# Fitting a helical minibinder to an ECF sigma factor

How does a small protein grip a surface where greasy side chains lie among charged and hydroxyl-bearing ones? Burying hydrocarbon is favorable, but every polar group stripped of water needs a new partner. Our target, an RNA polymerase sigma-70 factor of the ECF subfamily from Verrucomicrobiaceae, poses this problem to a two-helix binder of 64 residues.

Target sequence: MACFWEATMPEDSNMIDAERHTVAVQGLFLKFQPMVRSYILSIVPDFSLADDILQETFLVVSRKAGSFELGSSFPAWVKTIARFKALETLRREKNPRLVLSDEVLDVLDAEPHPYGEWREVDRRIELLQSCIQELAPQARRSIEYRYRGDHNPPQIAKLMGCTVGSINVTLSRARTFLRECVERKMEPKSL

Starting binder: GREELILIAEMAMSQIKAMKEYVIKKEKEAKGVDPKRLEKLFNEFLILFFNFKKVEKRWKELKS

Co-folded model of the target and the binder:
């Protein structure tokens, strides 16, 4: 029996190993897909756009699978890709949205988010919502136009029949009020 | 399904929680921090909060 079999086996083995690696990385994407979608929605609060970004993220994950080292943090790696795709999509929007800074996105990227007890989170969110209801009506309208409606101050001034300068002052005072209100309500109970 | 949407909402709330804790921590450390930077960080918190409220509203519409 001559050694007739060896010439092509290493190349076929490397090809199969690369394909197995890509499939493993794609399997990780499917496992973490709910987390990736939730991350995208926190940046782009639009289900249709988020689904498009999720699909684009999967294509990049598949194409760059060889650069992911199995055993390292897949959530961290895939968030980097998803973040880039989300920001790219927002830059192409005709109706620009408020965009989180890199500093804030870095905070969101750094934490694993285990599923858990949501009741204390609900309370903190309810406190901010309560503080918003404590704003004077004009201030509350300005905040909602700015952050819910993504209007810039000139647009808000036009909508409310005010000067841009007046709206800027109103927004600044409203933000200060909300921050102080949240801080006050987050402190330990005092009688 | 519904279970997947609940999971997505829980992940979004966890991200908002982490951001709230970061902002609160920076504000408590703020004796030496520029007031303009604190205002900027709180502005970012409002953006994230309203992003969550937009998702929550849409999710409730699809659920009903």
């Amino acid at each position: 029996m001559a050694c007739f079999w060896e010439a092509t086996m290493p190349e076929d083995s490397n090809m199969i190993d690369a394909e197995r690696h890509t499939v493993a990385v794609q399997g990780l994407f499917l496992k973490f897909q709910p987390m990736v979608r939730s991350y995208i929605l926190s940046i782009v609060p639009d289900f249709s756009l988020a689904d498009d970004i999720l699909q684009e993220t999967f294509l990049v994950v598949s194409r760059k699978a060889g650069s992911f080292e199995l055993g390292s943090s897949f959530p961290a790696w895939v968030k980097t890709i998803a973040r880039f795709k989300a920001l790219e999509t927002l830059r192409r929007e005709k109706n620009p949205r408020l965009v989180l800074s890199d500093e804030v996105l870095d905070v969101l990227d750094a934490e694993p988010h285990p599923y858990g007890e949501w009741r204390e989170v609900d309370r903190r969110i309810e406190l901010l919502q309560s503080c918003i209801q404590e704003l004077a009506p004009q201030a509350r309208r300005s905040i909602e136009y700015r952050y819910r409606g993504d209007h810039n101050p000139p647009q808000i001034a036009k909508l409310m029949g005010c000067t841009v300068g007046s709206i800027n002052v109103t927004l600044s005072r409203a933000r200060t009020f909300l921050r102080e209100c949240v801080e006050r309500k987050m402190e330990p109970k005092s009688l | 399904g519904r279970e997947e949407l609940i999971l997505i909402a829980e992940m979004a709330m966890s991200q908002i929680k982490a951001m709230k804790e970061y902002v609160i921590k920076k504000e408590k450390e703020a004796k030496g921090v520029d007031p303009k930077r604190l205002e900027k960080l709180f502005n970012e918190f409002l953006i994230l909060f309203f992003n969550f409220k937009k998702v929550e509203k849409r999710w409730k519409e699809l659920k009903s």

Every structure and outcome here comes from computation, with no assay behind it. Each mutant is built on the current lead, the best design so far, and compared with it. Residues belong to the binder unless marked as the target's.

## 1. Positions 15, 43 and 54

Per the model, swapping glutamine 15 to valine, asparagine 43 to tryptophan and lysine 54 to aspartate probably impairs recognition severely. Originally, Gln15 and Asn43 hydrogen-bond to target Ser42 and Tyr147 respectively, and Lys54 pairs with target Asp150. The mutant cannot be placed reliably, so its contacts offer no explanation.

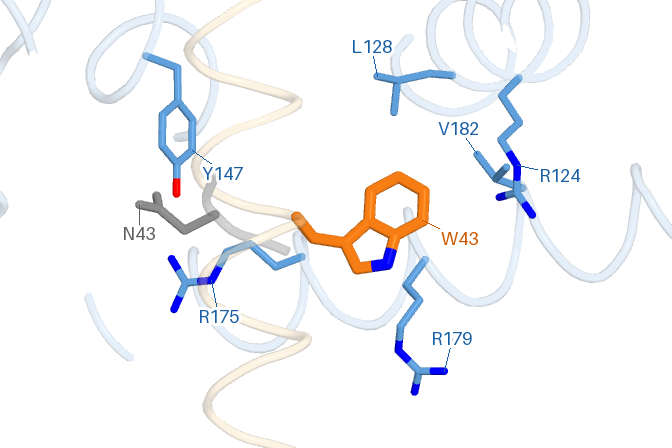
Asparagine 43 to tryptophan, with the old side chain gray, the new one orange and target residues, including Tyr147 and Arg175, blue. Dashes in these pictures mark polar contacts in a single prediction; the description keeps to bonds found in a majority of the models.

## 2. Positions 21, 43 and 44

With glutamate 21 to lysine, asparagine 43 to aspartate and glutamate 44 to glycine, predicted affinity is much higher. Position 21 gives up a salt bridge to target Arg124, Asp43 keeps the hydrogen bond to target Tyr147, and Gly44 loses one to the backbone of target Ser101. The binder shifts, perhaps using the room glycine leaves, though no single swap can be credited. All three are carried forward.

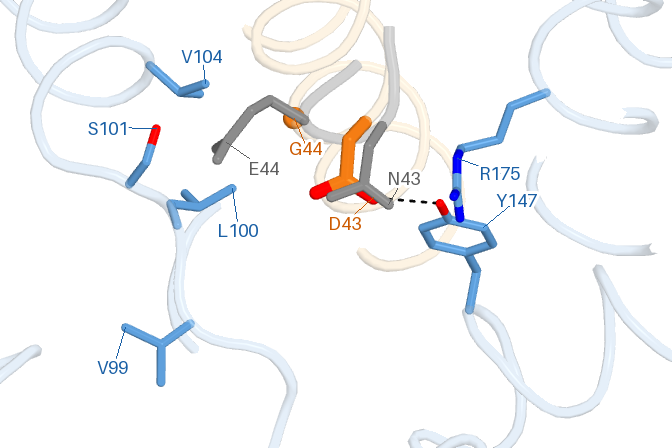
Glutamate 44 to glycine and asparagine 43 to aspartate, with target Ser101, Val104 and Tyr147.

## 3. Positions 14, 15 and 25

The modelled affinity conferred by serine 14 to tyrosine, glutamine 15 to phenylalanine and lysine 25 to glutamate trails the current lead's. Position 14 moves from target Glu111 to target Tyr39, Leu108 and His113. Phe15 loses a hydrogen bond to the backbone of target Val104 and lands on target Ile125 and Leu128. Position 25 has no stable partner either way. The rings may force a poorer placement.

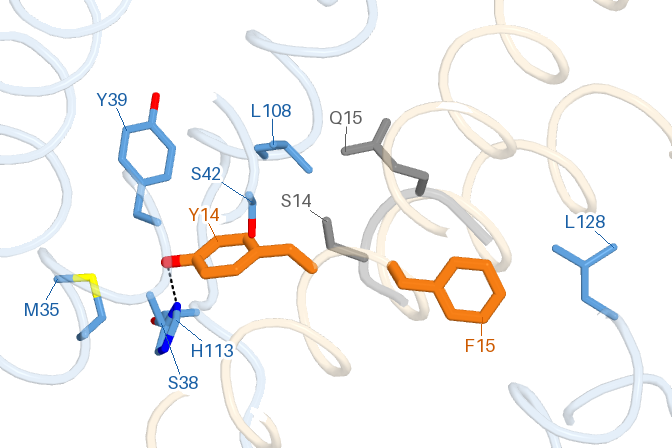
Serine 14 to tyrosine and glutamine 15 to phenylalanine, old binder overlaid on the new pose, with target Tyr39, His113 and Leu128.

## 4. Position 20

Mutating lysine 20 to leucine greatly enhances predicted binding. Lys20 hydrogen-bonds to the backbone of target Met186, whereas Leu20 rests against target Val121 and Ile125. A branched hydrocarbon plausibly suits this patch because it covers it without burying a charge. The binder resettles, bringing Leu5 onto target Phe47 and Ile8 onto target Pro34 and Arg37. This mutant becomes the current lead.

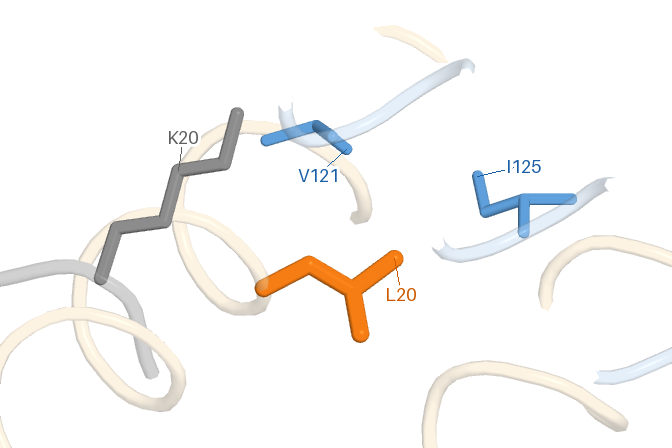
Lysine 20 to leucine, old binder overlaid on the new pose, with target Val121 and Ile125.

## 5. Position 14

Serine 14 to tryptophan is predicted to be highly detrimental to binding. Ser14 only grazes target Trp118, while Trp14 lies along target Glu111, Pro112 and Pro114 and hydrogen-bonds to the backbone there. However, the binder moves, taking Leu5 off target Phe47 and Ala12 off target Leu41. The local gain apparently costs more elsewhere.

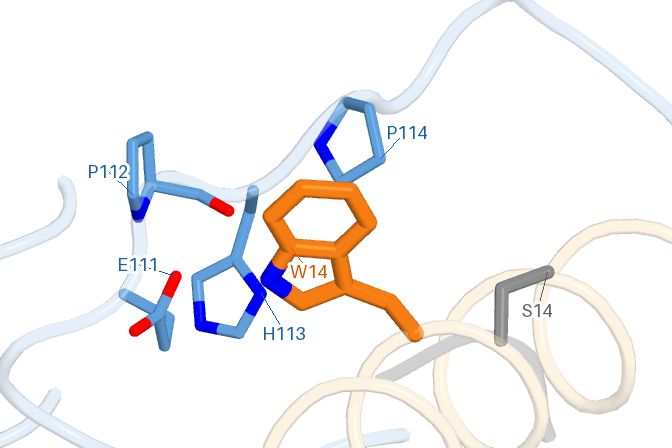
Serine 14 to tryptophan, old binder overlaid on the new pose, with target Glu111 through Pro114.

## 6. Positions 19, 49 and 53

With methionine 19 to phenylalanine, phenylalanine 49 to serine and lysine 53 to threonine, computed engagement remains steady. Phe19 keeps target Leu108 but trades its other partners for target Tyr39 and Val107. Ser49 surrenders most of the packing around target Ile125 and Leu128, and position 53 stays peripheral. Gains may offset losses, or each swap may matter little. None is kept.

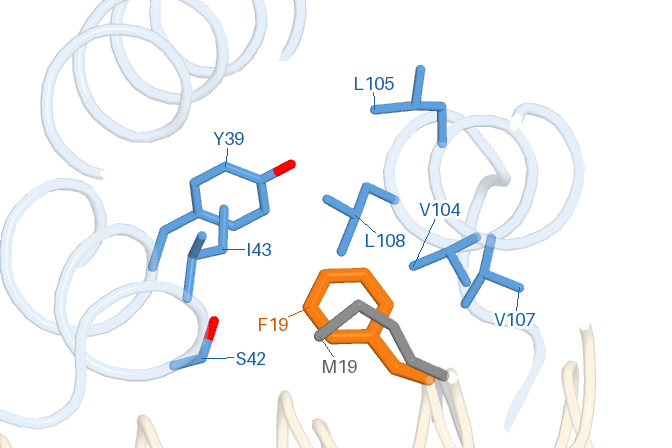
Methionine 19 to phenylalanine, with target Tyr39, Val107 and Leu108.

## 7. Positions 21, 37 and 43

Per the model, lysine 21 to arginine, arginine 37 to glutamate and aspartate 43 to methionine probably leave recognition intact. Arg21 lies on target Trp118 and Val121, as lysine does. Glu37 loses the salt bridge to target Glu103, and Met43 exchanges a hydrogen bond to target Tyr147 for packing against target Arg175. Both polar links look dispensable in this combination, and the current lead stays.

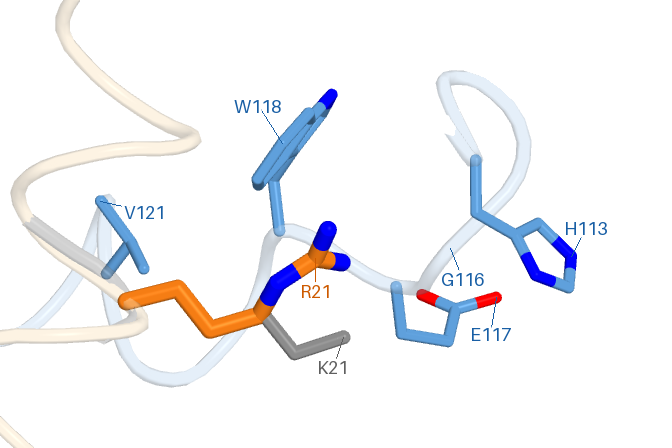
Lysine 21 to arginine, with target Trp118 and Val121.

## 8. Position 54

For lysine 54 to phenylalanine, predicted affinity is similar to the current lead's. A salt bridge to target Asp150 and a hydrogen bond to the backbone of target Arg148 disappear, while the ring covers target Pro45, Asp46 and Phe47. Packing seems to substitute for polar bonding, but the swap is not adopted.

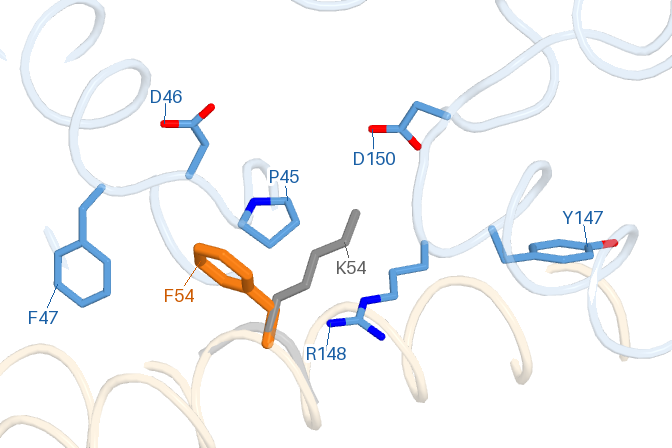
Lysine 54 to phenylalanine, with target Pro45, Phe47 and Asp150.

## 9. Position 31

The affinity expected from lysine 31 to asparagine falls far short of the current lead's. From the loop between the helices, Lys31 forms a salt bridge with target Glu183, while short, neutral asparagine finds no lasting partner. Distant Leu5 and Ile8 also lose contacts. Lysine may help orient the binder, though the bridge alone need not explain so large a drop.

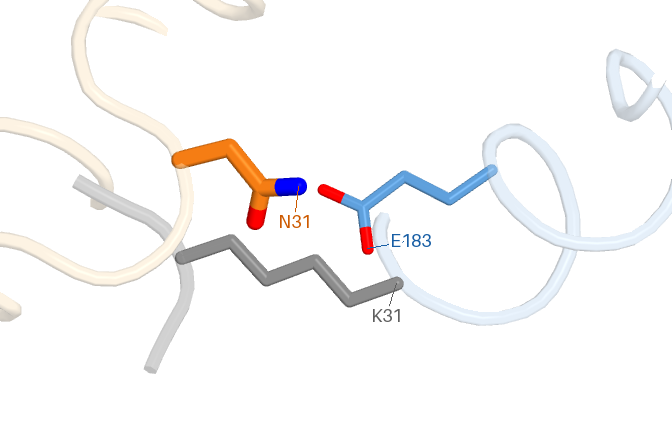
Lysine 31 to asparagine, with target Glu183.

## 10. Positions 4, 15 and 16

Combining glutamate 4 to isoleucine, glutamine 15 to phenylalanine and isoleucine 16 to leucine sharply diminishes modelled binding. Ile4 gains contact with target Arg37 and Ser38, but Phe15 loses glutamine's hydrogen bond to that serine. Position 16 leaves target Ser42 for target Val182 and Met186. Such different partners suggest a displaced first helix, without identifying the swap responsible.

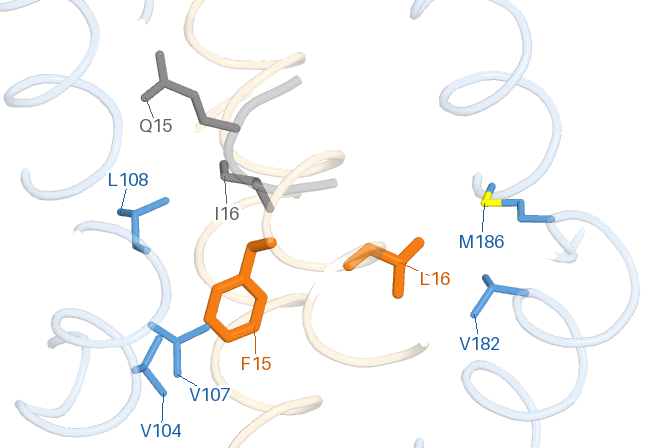
Glutamine 15 to phenylalanine and isoleucine 16 to leucine, old binder overlaid on the new pose, with target Val104, Val182 and Met186.

## 11. Positions 15, 19 and 28

Together, glutamine 15 to phenylalanine, methionine 19 to arginine and lysine 28 to glutamate are predicted to be neutral for binding. Here Phe15 nestles among target Met35, Tyr39 and Leu108. Arg19 keeps much of methionine's packing and adds hydrogen bonds to target Ser42 and nearby backbone. Glu28 pairs with target Arg124, replacing lysine's bridge to target Glu120. A ring at 15 therefore seems tolerable in some company. The current lead is unchanged.

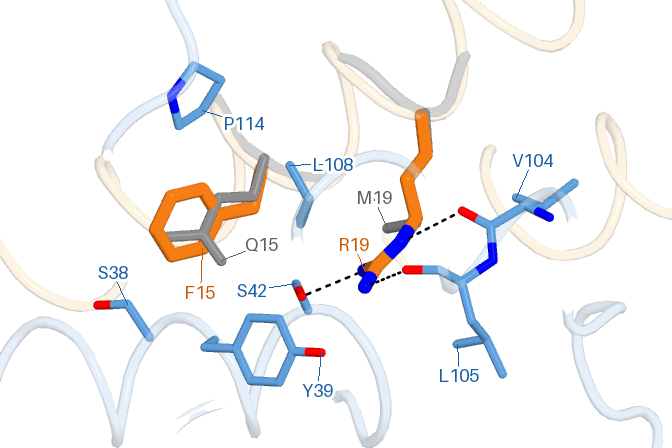
Methionine 19 to arginine and glutamine 15 to phenylalanine, with target Tyr39, Ser42 and Leu108.

## 12. Position 15

With glutamine 15 to leucine alone, predicted engagement fades. Gln15 hydrogen-bonds to target Ser38 while touching target Leu108. Leucine cannot make that bond and sits on target Val104 and Val107, as Leu5 and Ile8 slip from earlier partners. The amide may help hold the helix in register, a job leucine's packing does not take over.

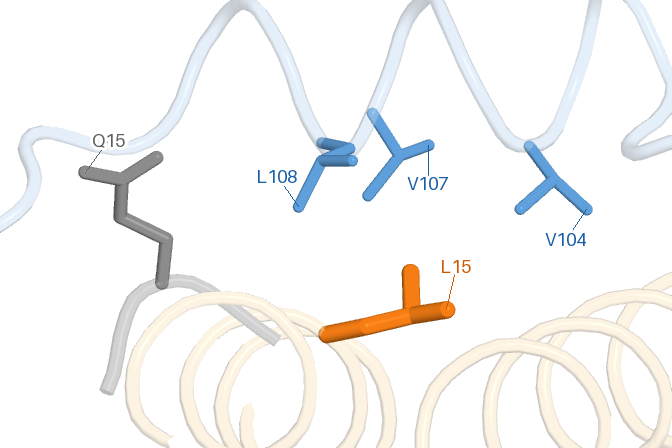
Glutamine 15 to leucine, old binder overlaid on the new pose, with target Val104, Val107 and Leu108.

## 13. Position 9

Per the model, alanine 9 to tyrosine probably impairs recognition greatly. Ala9 brushes target Leu41 and Phe47, yet the larger tyrosine makes no stable contact. Ala12 pulls away from target Ser38 and Leu41, and Ile16 from target Ser42. Presumably the ring does not fit the existing arrangement.

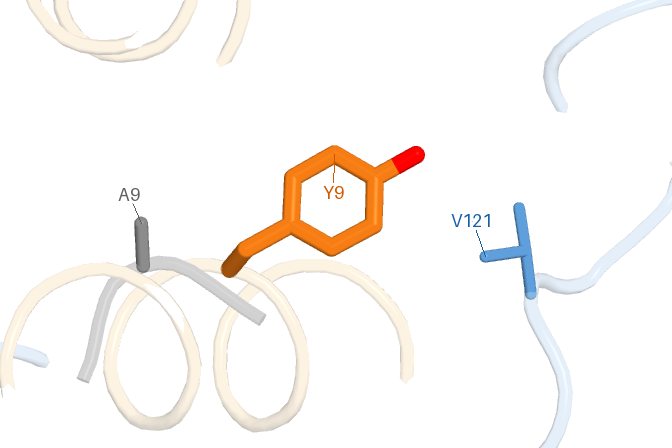
Alanine 9 to tyrosine, old binder overlaid on the new pose, with target Val121.

## 14. Positions 17, 20 and 58

For lysine 17 to histidine, leucine 20 to methionine and arginine 58 to methionine, computed affinity is much lower. His17 loses packing against target Trp118 and a salt bridge to target Asp122. As the binder shifts, Met20 leaves target Val121 and Ile125 for target Met186, while Met58 retains target Phe47. Losing hold at 17 and 20 is a plausible cause, but their effects cannot be separated.

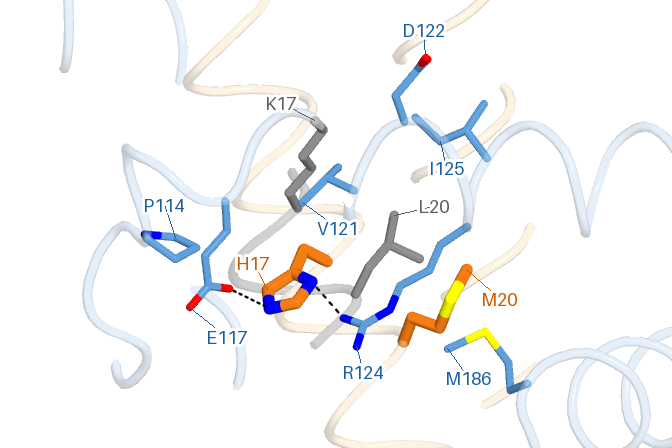
Lysine 17 to histidine and leucine 20 to methionine, with target Val121, Asp122 and Met186.

## 15. Position 49

The predicted affinity conferred by phenylalanine 49 to valine roughly equals the current lead's. Valine still touches target Ile125 and Leu128 but no longer reaches target Gln129 or Ile132. Lys53 gains a hydrogen bond to that glutamine. As mutant 6 suggests, the ring appears unnecessary, although the current lead retains it.

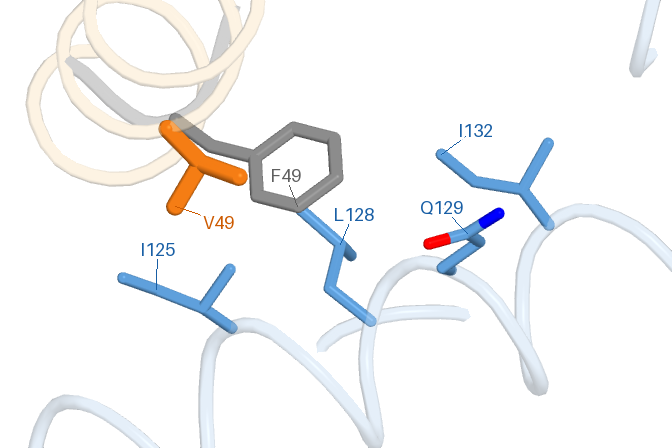
Phenylalanine 49 to valine, with target Ile125, Leu128, Gln129 and Ile132.

## 16. Positions 16, 18 and 46

Swapping isoleucine 16 to methionine, alanine 18 to leucine and leucine 46 to glycine preserves modelled binding. Met16 stays on target Ser42, and Leu18 extends beyond target His113 to target Leu108, Pro114 and Trp118. This may compensate for Gly46, which abandons target Leu128 and Arg175. The Lys31 salt bridge also vanishes, so it is not always required. These swaps are not kept.

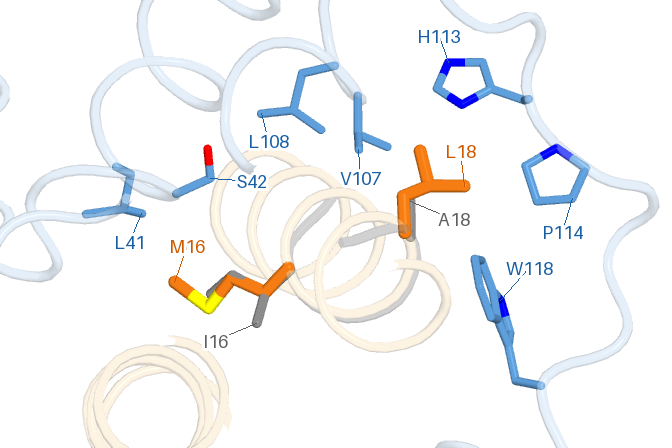
Alanine 18 to leucine and isoleucine 16 to methionine, with target Ser42, His113 and Trp118.

## 17. Position 5

Leucine 5 to lysine is expected to be neutral for binding. Both side chains lie against target Phe47, which Ile8 now also touches. Lysine's methylene chain probably stands in for leucine's hydrocarbon.

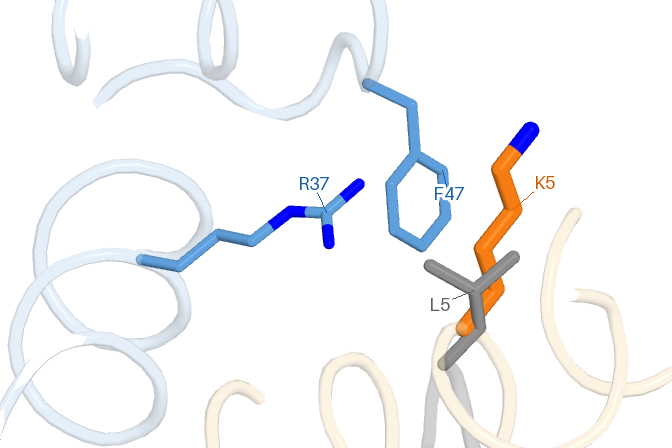
Leucine 5 to lysine, with target Arg37 and Phe47.

## The resulting design

The best design is mutant 4, predicted to bind far better than the start. It carries lysine 20 to leucine, glutamate 21 to lysine, asparagine 43 to aspartate and glutamate 44 to glycine.

Final binder: GREELILIAEMAMSQIKAMLKYVIKKEKEAKGVDPKRLEKLFDGFLILFFNFKKVEKRWKELKS

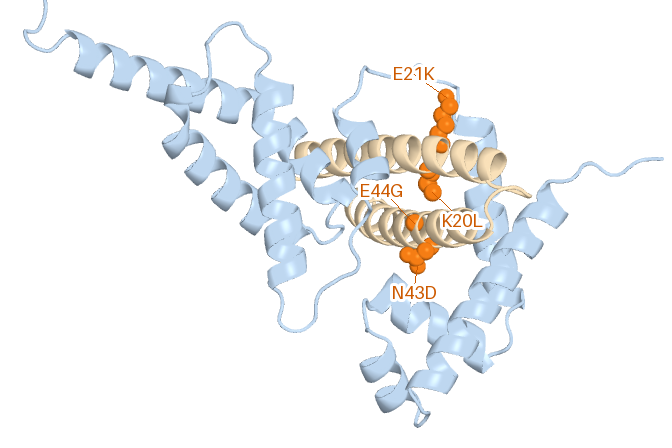
The final complex, with the target pale blue, the binder pale orange and side chains that differ from the start as orange spheres.

## What this target wants

The predictions favor a precisely seated first helix. The clearest preference is leucine at 20, against target Val121 and Ile125. Around it, the favored arrangement has nonpolar Ile8, Ala12 and Ile16 along the target helix bearing Ser38, Gln15 bonded to that serine, and Lys17 paired with target Asp122. Lysine is preferred to asparagine at 31, while Lys21, Asp43 and Gly44 are supported only as a set.

On the second helix, Phe42, Leu46, Ile47, Phe49 and Phe50 supply hydrophobic packing, although 49 can shrink to valine. Positions 5 and 54 accept either lysine or the nonpolar side chain tested there.

The predictions argue against large aromatics at 9 and 14, and against leucine at 15. Each accompanies a shifted binder, so judge any new contact by what it displaces along the rest of the helix.